The starting design is an antibody Fv set against a largely helical face of a bacterial putative nuclease of the restriction endonuclease-like (RecB) superfamily. All structures and effects on binding described here are computed, and none has been tested experimentally.

Target sequence: MTTLIPAPDGSYVSLLAELKERIRAARLKAAVAVNQELITLYWSIGRDILARQAAEGWGARVIDRLAADLGRDFPEMTGLSPRNLKYIRAFAEAFPNEEIVQQLVAHLPWGHNVKLIEMLKDSEERLWYAR

Starting design: VH: EVQLVQSGAEVKKPGSSVKVSCKASGGDFLEAWISWVRQAPGQGLEWMGAILPIFDIANYAQKFQGRVTITADESTSTAYMELSSLRSEDTAVYYCARSEDPDTRLEYWGQGTLVTVSS VL: NFMLTQPHSVSESPGKTVTISCTRSSGKIEYFYIQWYQQRPGSAPTTVIYEADKRASGVPDRFSGSIDSSSNSASLTISGLKTEDEADYYCQSTESVRTRRIFGGGTKLTVL

Co-folded model of the target and the binder:
């Protein structure tokens, strides 16, 4: 029904390029923000595990029980496996300051941290988008 | 299949340091814990510490805190244990061992490295 | 810290059953995992039981592990004892904080 005109002369091509770049940058920033929230959640879980192990004298069987109980209630979240809770705990022990964690996640270098993020992101993003 | 190959035997003088290497093949080096366990002649097993390479964090047995440094090099899939201020009682076989979880079995063991400390 | 206490030695005849104990000095043993390692002279240790009661790959089913909460101890049981079972056996567990591993003192099993 609607017939499109040819691209006009002048600044049209440069405007289109600018808008495309702006849209791409905004989409990347949004994806990074979702990933940061997920890593921050896992970090907070790790902090809680460390605190309860110190306060209650809990060992690994209790932590593995916690993973099983969480997996039962959140079956779509594969990031809460027993092994992954140990990674989460190790991460939280290594980086005890939340502000530093926020900065670290925002400036993660390609390599070590990208692999961790991809593992956790793939599991949680599938759950997020499936809803 | 995971394999751990350690550096060769060393003879050291008291007061010096030793650095033992443990090259891993198979499996994902970043995702596992590498422990160091020693055994003096005729004695039992003694855990010294471990590293988780993906976060570059190590923890140590209280006995060795301050004398032991455990590191990892991702590019070569190699873990290192350095023990400083050596004494004659540090004469032992030093093993590296890999676990998939910090709280379960040490599933894969290196062949051991004899370190002899003598004047 | 905690300690794991094992008998220094145990002995039994071929075909019989032996049990090696491992008592945890502090912390409820049911909150932690226990591993059992076998070491023959001149060799690195190998896992026989992990996570208290699971057999490692290739370990005969005559090896079994258990926990007793009332005595705060774990046990390695070897039935149908064979001369090849003669070795040193170590239990191992972890602290609640800072995943530090501690071995028991070891038990020499002699098969007479």
């Amino acid at each position: 029904m609607t017939t499109l005109i040819p691209a006009p002369d002048g600044s049209y091509v440069s405007l289109l390029a600018e808008l495309k770049e702006r849209i791409r940058a905004a989409r990347l920033k949004a994806a990074v923000a979702v990933n940061q929230e997920l890593i921050t959640l896992y970090w907070s879980i790790g902090r809680d595990i460390l605190a309860r192990q110190a306060a209650e004298g809990w060992g690994a069987r209790v932590i593995d029980r916690l993973a099983a109980d969480l997996g039962r209630d959140f079956p779509e979240m594969t990031g809460l496996s027993p092994r992954n809770l140990k990674y989460i705990r190790a991460f939280a022990e290594a980086f005890p300051n939340e502000e530093i964690v926020q900065q670290l996640v925002a400036h993660l270098p390609w390599g070590h941290n990208v692999k961790l993020i991809e593992m956790l992101k793939d599991s949680e993003e599938r759950l997020w988008y499936a809803r | 299949e995971v394999q751990l190959v350690q550096s060769g035997a060393e003879v050291k003088k008291p007061g010096s340091s030793v650095k033992v290497s443990c090259k891993a093949s198979g499996g994902d080096f970043l995702e596992a814990w590498i422990s160091w366990v020693r055994q003096a002649p005729g004695q039992g097993l003694e855990w010294m510490g471990a590293i988780l390479p993906i976060f570059d964090i190590a923890n140590y047995a209280q006995k060795f805190q301050g004398r032991v440094t455990i590191t990892a090099d991702e590019s070569t899939s190699t873990a290192y244990m350095e023990l400083s201020s050596l004494r004659s009682e540090d004469t032992a076989v030093y093993y590296c061992a890999r676990s998939e979880d910090p709280d379960t079995r040490l599933e894969y063991w290196g062949q051991g490295t004899l370190v002899t400390v003598s004047s | 810290n905690f300690m794991l206490t094992q008998p220094h030695s145990v002995s039994e005849s071929p075909g019989k059953t032996v049990t090696i104990s491992c008592t945890r000095s502090s912390g409820k043993i049911e909150y932690f995992y226990i591993q059992w390692y076998q070491q023959r002279p001149g060799s690195a240790p190998t896992t026989v039981i992990y996570e208290a009661d699971k057999r490692a790959s290739g370990v005969p089913d005559r090896f079994s592990g258990s926990i007793d909460s009332s005595s705060n101890s774990a046990s390695l049981t070897i039935s149908g004892l064979k001369t090849e079972d003669e070795a040193d056996y170590y239990c191992q567990s972890t602290e609640s904080v800072r995943t530090r591993r501690i071995f028991g003192g070891g038990t020499k099993l002699t098969v007479l």

Numbering is sequential along each chain and follows no antibody scheme. VH Trp33, Leu52, Phe55 and Ile57 cover a hydrophobic patch formed by target Tyr87, Ala90, Phe91, Ala94 and Leu116. In CDR-H3, VH Glu100, Asp101 and Asp103 form salt bridges with a basic cluster, target Arg83, Lys86 and Arg89. In CDR-L1, VL Tyr31, Phe32 and Tyr33 lie along the target from Trp58 to Asp64, where a loop runs into a helix. This design is the first baseline.

## Candidate 1: VL F32L

Adding VL F32L to the binder is predicted to make binding far weaker. In the baseline, VL Phe32 rests against target Trp58 and Gly59; with leucine, the complex cannot be modelled reliably. Leucine is also hydrophobic, so the loss suggests that this loop needs the flat surface of the ring. Phenylalanine stays.

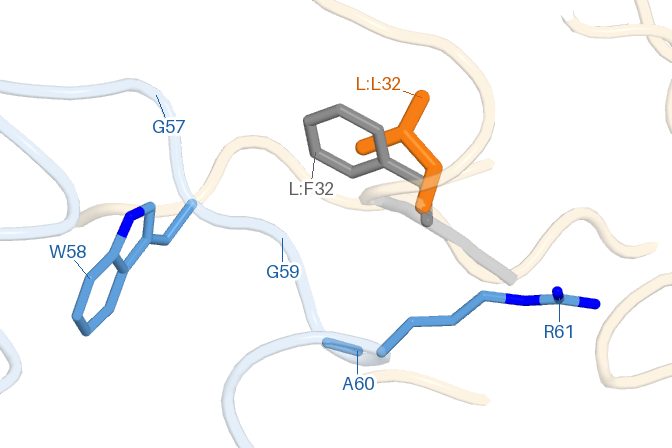
VL F32L beside target Trp58 and Gly59, with the old side chain in gray, the new one in orange and target residues in blue. Here and below, any dashes link polar atoms that lie close in one sampled model; the discussion ignores those that don't recur across predictions.

## Candidate 2: VL E30W

With VL E30W in place, the binder is expected to bind about as well as before. VL Glu30 only grazes target Arg61, and tryptophan does the same. A large ring apparently finds little to cover at this edge of the interface, and the baseline stands.

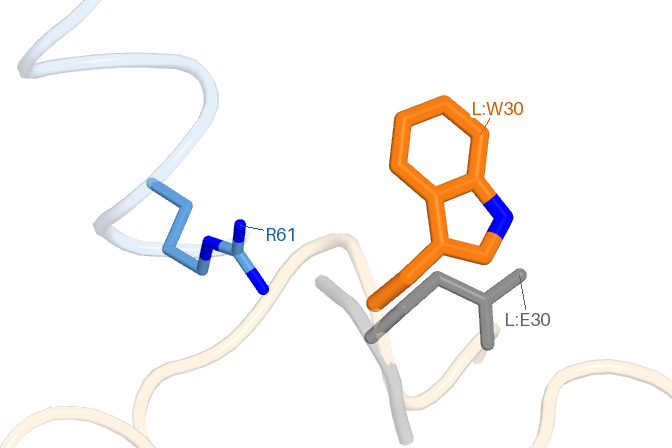
VL E30W near target Arg61.

## Candidate 3: VL Y31F

Introducing VL Y31F leaves predicted affinity essentially unchanged. Either ring lies against target Trp58 and Val62, and the main-chain hydrogen bonds to target Gly59, Ala60 and Arg61 persist. Phenylalanine also reaches target Ile5 and Pro8, while VH Glu31 gains a salt bridge to target Arg83, with no net benefit. The hydroxyl seems dispensable, but the mutation is not kept.

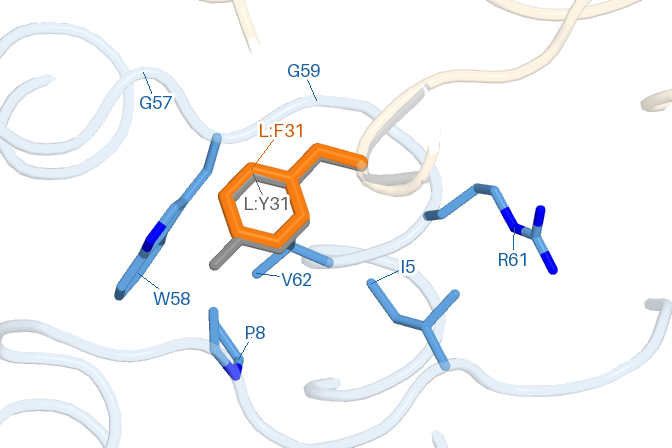
VL Y31F among target Ile5, Pro8, Trp58 and Val62, with the old binder laid onto the new pose.

## Candidate 4: VL E30Q

The VL E30Q mutation is classed as neutral for predicted affinity. Glutamine keeps the shape of glutamate without its charge and, like it, merely brushes target Arg61. Together with the tryptophan variant, this suggests that the charge contributes little here. Glutamate remains.

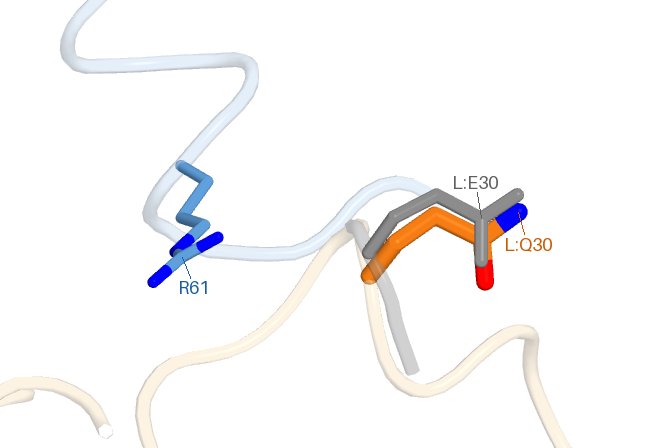
VL E30Q near target Arg61.

## Candidate 5: VH D28E

In the VH D28E variant, the binder's modelled hold on the target is about the same. Neither aspartate nor the longer glutamate makes a lasting contact from this CDR-H1 position, so the extra reach appears to go unused. The baseline is unchanged.

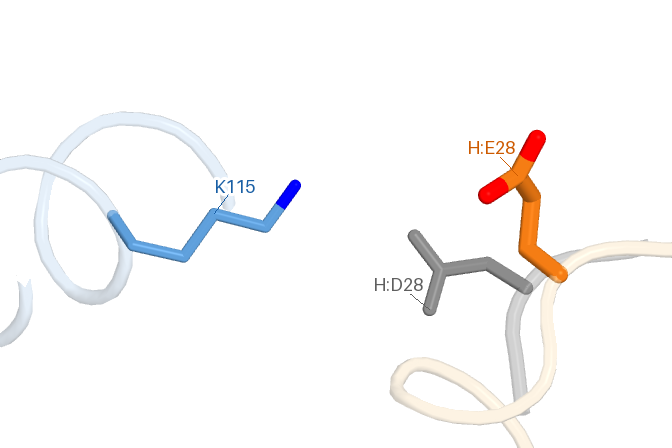
VH D28E, shown with target Lys115.

## Candidate 6: VL F32W

Adding VL F32W is expected to weaken binding. The phenyl ring that meets target Trp58 and Gly59 becomes a larger indole, and no dependable binding geometry emerges. Since leucine also fares badly, the site probably selects for the size and shape of phenylalanine, which is retained.

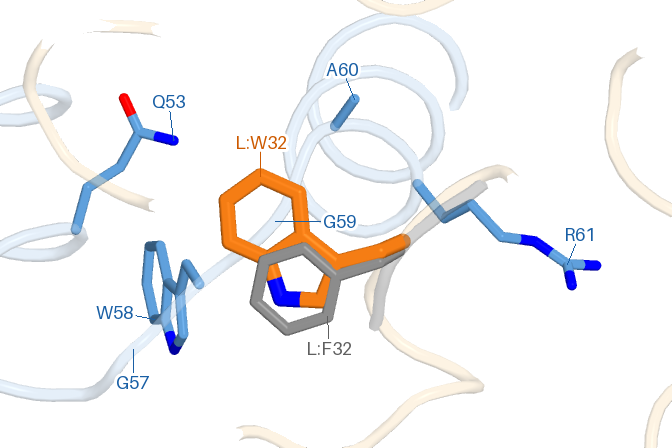
VL F32W beside target Gln53 and the stretch from Gly57 to Arg61.

## Candidate 7: VH D101W and D103I

With VH D101W and D103I in place, the binder is predicted to bind far worse. In the baseline, both aspartates pair with target Lys86, and VH Asp103 also pairs with target Arg89. The variant cannot be placed on the target with confidence. Setting hydrophobic groups against these basic residues is a likely cause, although the cost cannot be divided between the mutations. Neither is kept.

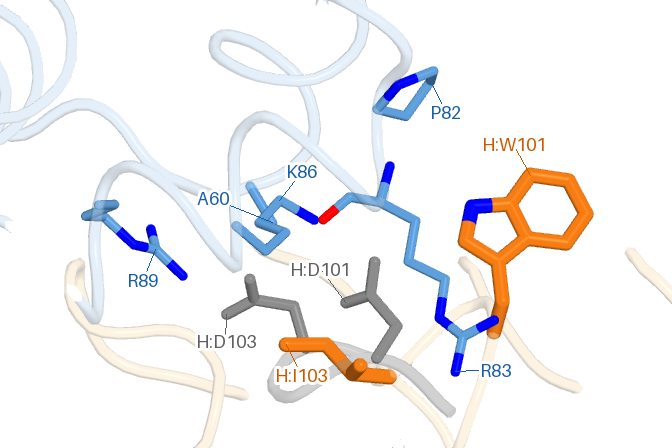
VH D101W and D103I near target Ala60, Arg83, Lys86 and Arg89, with the variant laid onto the earlier design's pose.

## Candidate 8: VH P53T

Introducing VH P53T makes little difference to computed affinity. Neither residue steadily touches the target, but nearby contacts shift. VH Glu31 gains a salt bridge to target Arg83 and loses its backbone hydrogen bond to target Tyr87, while VH Phe55 and Ile57 lose contact with target Ala90. These changes may offset one another, and proline stays.

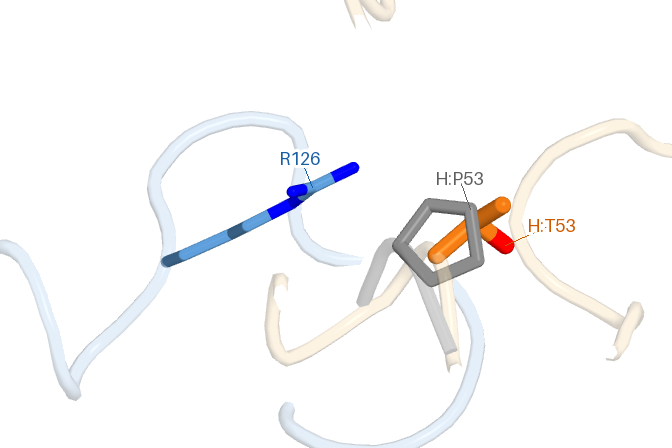
VH P53T with target Arg126, the old binder laid onto the new pose.

## Candidate 9: VH F55S

The VH F55S mutation is predicted to be affinity-reducing. VH Phe55 sits among target Tyr87, Ala90, Phe91 and Leu116, whereas the serine variant has no well-defined placement. A small polar side chain presumably leaves that hydrophobic patch uncovered. The baseline keeps its ring.

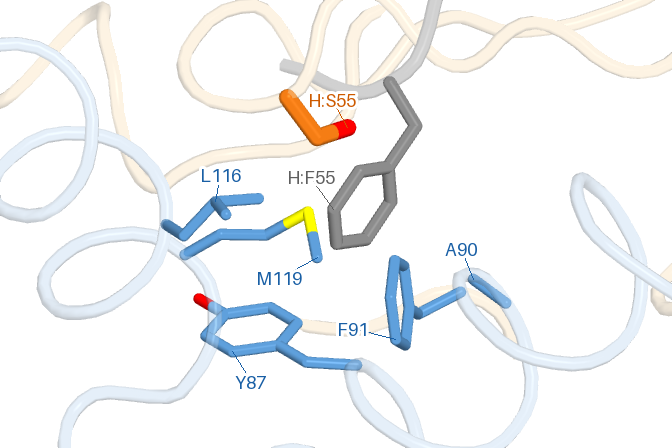
VH F55S facing target Tyr87, Ala90, Phe91, Leu116 and Met119.

## Candidate 10: VH P53L

In the VH P53L variant, the predicted hold on the target is much as before. Leucine, like proline and threonine, finds no consistent partner. Elsewhere, VL Ser96 gains a hydrogen bond to the backbone of target Gln53, and VH Ile57 loses contact with target Ala90. The position seems tolerant, and the mutation is not carried forward.

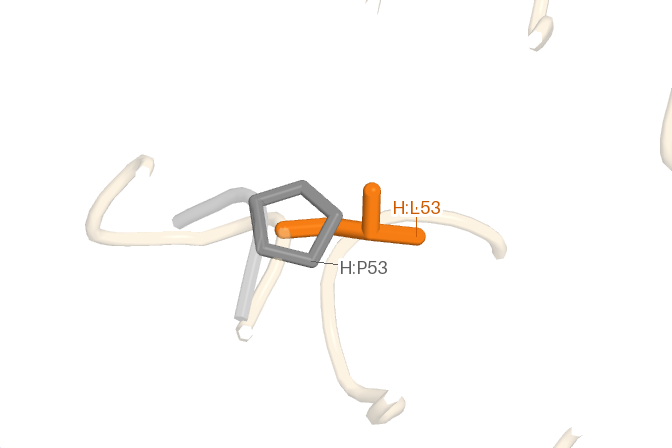
VH P53L, with the old binder laid onto the new pose and no target residue close enough to be drawn.

## Candidate 11: VH A32F

Adding VH A32F is predicted to make binding tighter. Alanine makes only glancing contact with target Tyr87, whereas phenylalanine lies against target Arg83. Aromatic rings suit arginine, whose flat, charged end and aliphatic stem can both rest on them.

The gain may also be indirect, since target Lys86 acquires packing from VH Asp101 and a hydrogen bond from VL Tyr33. Against this, VL Glu51 approaches the like-charged target Asp64, VH Ile57 leaves target Ala90, and VL Ser96 loses its backbone hydrogen bond to target Gln53. This candidate becomes the baseline.

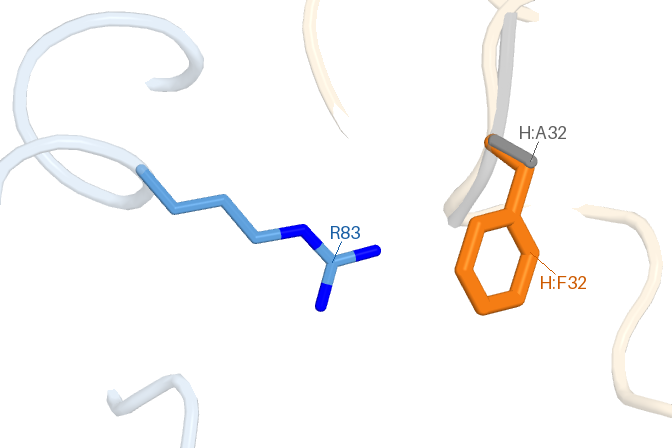
VH A32F beside target Arg83.

## Candidate 12: VH E31L

With VH E31L in place, modelled binding roughly matches that of the new baseline. The hydrogen bonds to target Arg83 and Tyr87 come from this residue's backbone and survive the substitution. Leucine adds contact with target Met119, and VL Ser96 settles against target Gln53, but VH Glu74 loses a salt bridge to target Lys115. The exchange appears even, and glutamate is retained.

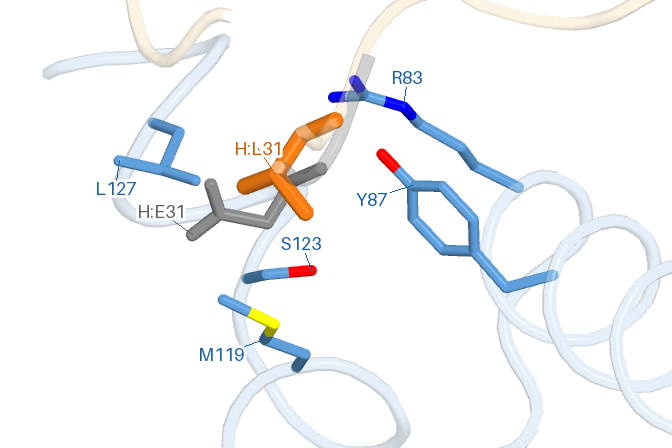
VH E31L near target Arg83, Tyr87 and Met119.

## Candidate 13: VH I54L and D103E

Introducing VH I54L and D103E increases predicted affinity. VH Leu54 keeps isoleucine's contact with target Met119 and also reaches target Tyr87. VH Glu103 still touches target Ala60 and pairs with target Arg89, but gives up the bridge to target Lys86. Also lost are the VH Glu74 bridge to target Lys115 and the VH Pro102 contact with target Lys86.

Leucine's branching may fit the hydrophobic patch better, but the contacts do not clearly explain the gain, and neither mutation is tested alone. Both enter the baseline.

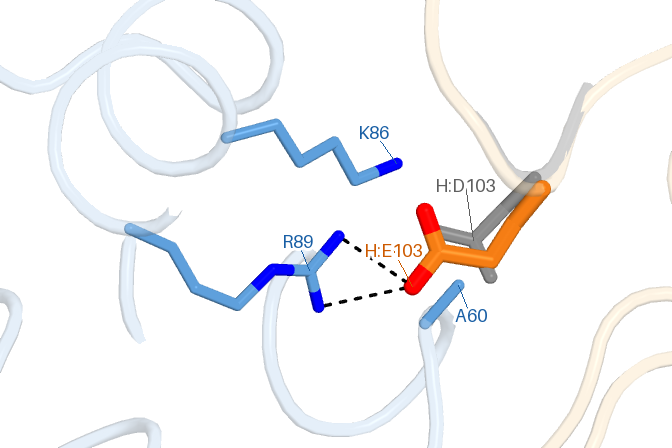
VH D103E near target Ala60, Lys86 and Arg89.

## Candidate 14: VH L54P and VL F32L

The combination of VH L54P and VL F32L is computed to be strongly affinity-reducing. It alters both the leucine on target Tyr87 and Met119 and the ring on target Trp58 and Gly59, and yields no trustworthy model of the complex. VL F32L is very damaging alone in candidate 1 and could account for the result, leaving the effect of proline unknown. Both are set aside.

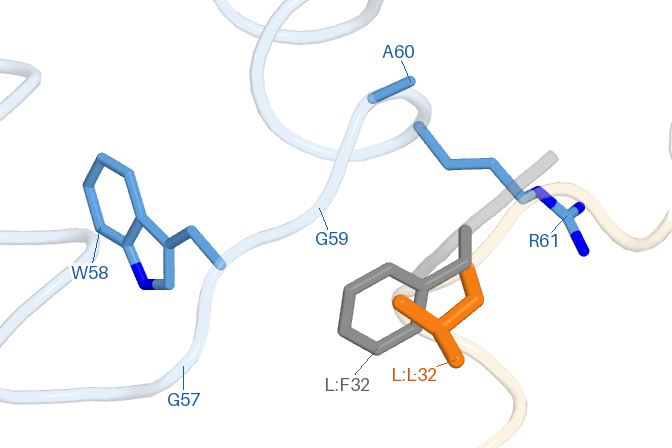
VL F32L beside target Gly57 to Arg61.

## Candidate 15: VL Y33R

In the VL Y33R variant, the predicted hold on the target is far weaker. VL Tyr33 lies against target Ala60, Arg61 and Asp64 and hydrogen-bonds to target Asp64 and Lys86. With arginine, the binder's position becomes uncertain. A flexible cation is probably a poor replacement for a ring that supplies both packing and hydrogen bonds, and tyrosine stays.

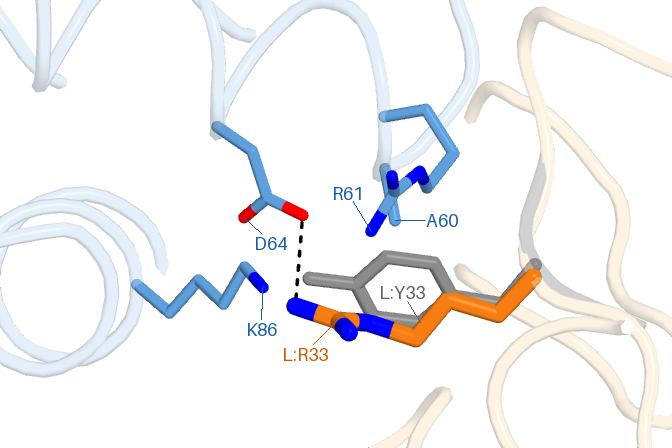
VL Y33R among target Ala60, Arg61, Asp64 and Lys86.

## Candidate 16: VH I57H

Adding VH I57H is expected to tighten binding. In the current baseline, VH Ile57 touches target Glu93 and Ala94 but offers the carboxylate no polar partner. Histidine preserves that packing and hydrogen-bonds to target Glu93, which plausibly suits this polar rim of the hydrophobic patch.

VH Asn59 also bonds to target Glu93, VH Phe55 reaches target Phe95, VH Pro102 returns to target Lys86, and VL Glu51 no longer crowds target Asp64. The mutation joins the baseline.

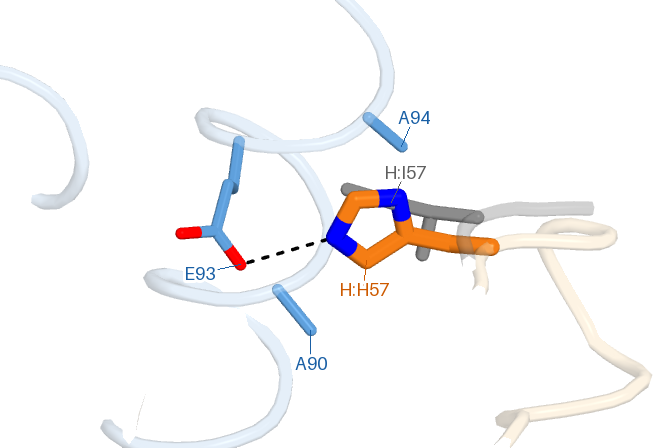
VH I57H beside target Ala90, Glu93 and Ala94.

## Candidate 17: VL Y33R on the updated baseline

With VL Y33R placed in the baseline that now carries VH His57, predicted binding is again far worse. This time the contacts can be read: arginine touches target Ala60 and forms a salt bridge with target Asp64. However, tyrosine's packing against target Arg61 and Asp64 and its hydrogen bond to target Lys86 disappear, as do the bonds from VL Ser96 to the backbone of target Gly57 and Trp58. A new charge pair apparently cannot repay those losses, and the baseline stands.

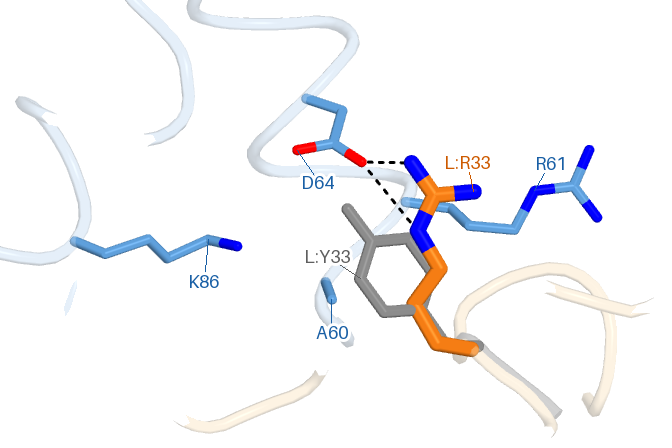
VL Y33R with target Ala60, Arg61, Asp64 and Lys86.

## The resulting design and what the target wants

The best design overall is candidate 16, which carries VH A32F, I54L, I57H and D103E with an unchanged VL. It is predicted to bind far better than the starting design, and its interface is modelled with confidence.

Final design: VH: EVQLVQSGAEVKKPGSSVKVSCKASGGDFLEFWISWVRQAPGQGLEWMGAILPLFDHANYAQKFQGRVTITADESTSTAYMELSSLRSEDTAVYYCARSEDPETRLEYWGQGTLVTVSS VL: NFMLTQPHSVSESPGKTVTISCTRSSGKIEYFYIQWYQQRPGSAPTTVIYEADKRASGVPDRFSGSIDSSSNSASLTISGLKTEDEADYYCQSTESVRTRRIFGGGTKLTVL

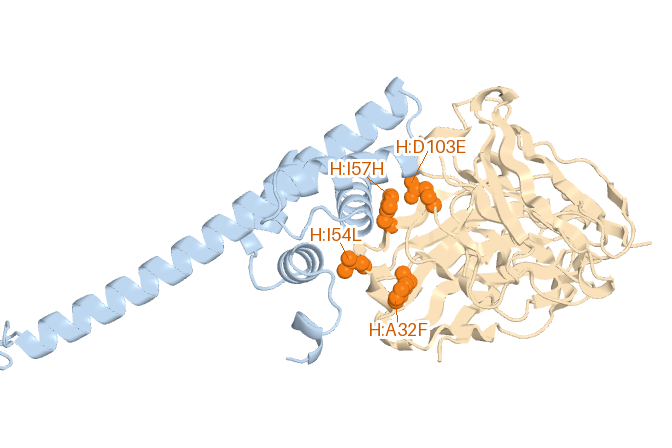
The whole final complex, with the target in pale blue, the binder in pale orange and side chains that differ from the start as orange spheres.

Along target Trp58 to Asp64, the predictions favor closely fitted aromatic residues. VL position 31 accepts tyrosine or phenylalanine while its backbone bonds to the target's. VL position 32 prefers phenylalanine to either leucine or tryptophan, and VL position 33 prefers tyrosine to arginine, even when arginine finds an acidic partner.

Over the hydrophobic patch, they favor the ring of VH Phe55, supported by VH Trp33 and Leu52 on target Tyr87, with a hydrogen-bonding histidine at VH position 57 facing target Glu93. The basic cluster is best met by an acidic CDR-H3, with VH Asp101 pairing with target Lys86 and VH Glu103 with target Arg89. VH Glu103 and Leu54 are supported only as a pair, the leucine lying against target Lys115 and Met119 in the final model. Phenylalanine is favored over alanine at VH position 32, although its contact with target Arg83 is not evident in that model.

The predictions offer little reward for the substitutions tried at VL position 30 or VH positions 28, 31 and 53. They argue against resizing VL Phe32, trading the rings of VL Tyr33 or VH Phe55 for charged or small polar groups, and replacing the CDR-H3 acids at VH positions 101 and 103 together with hydrophobic residues.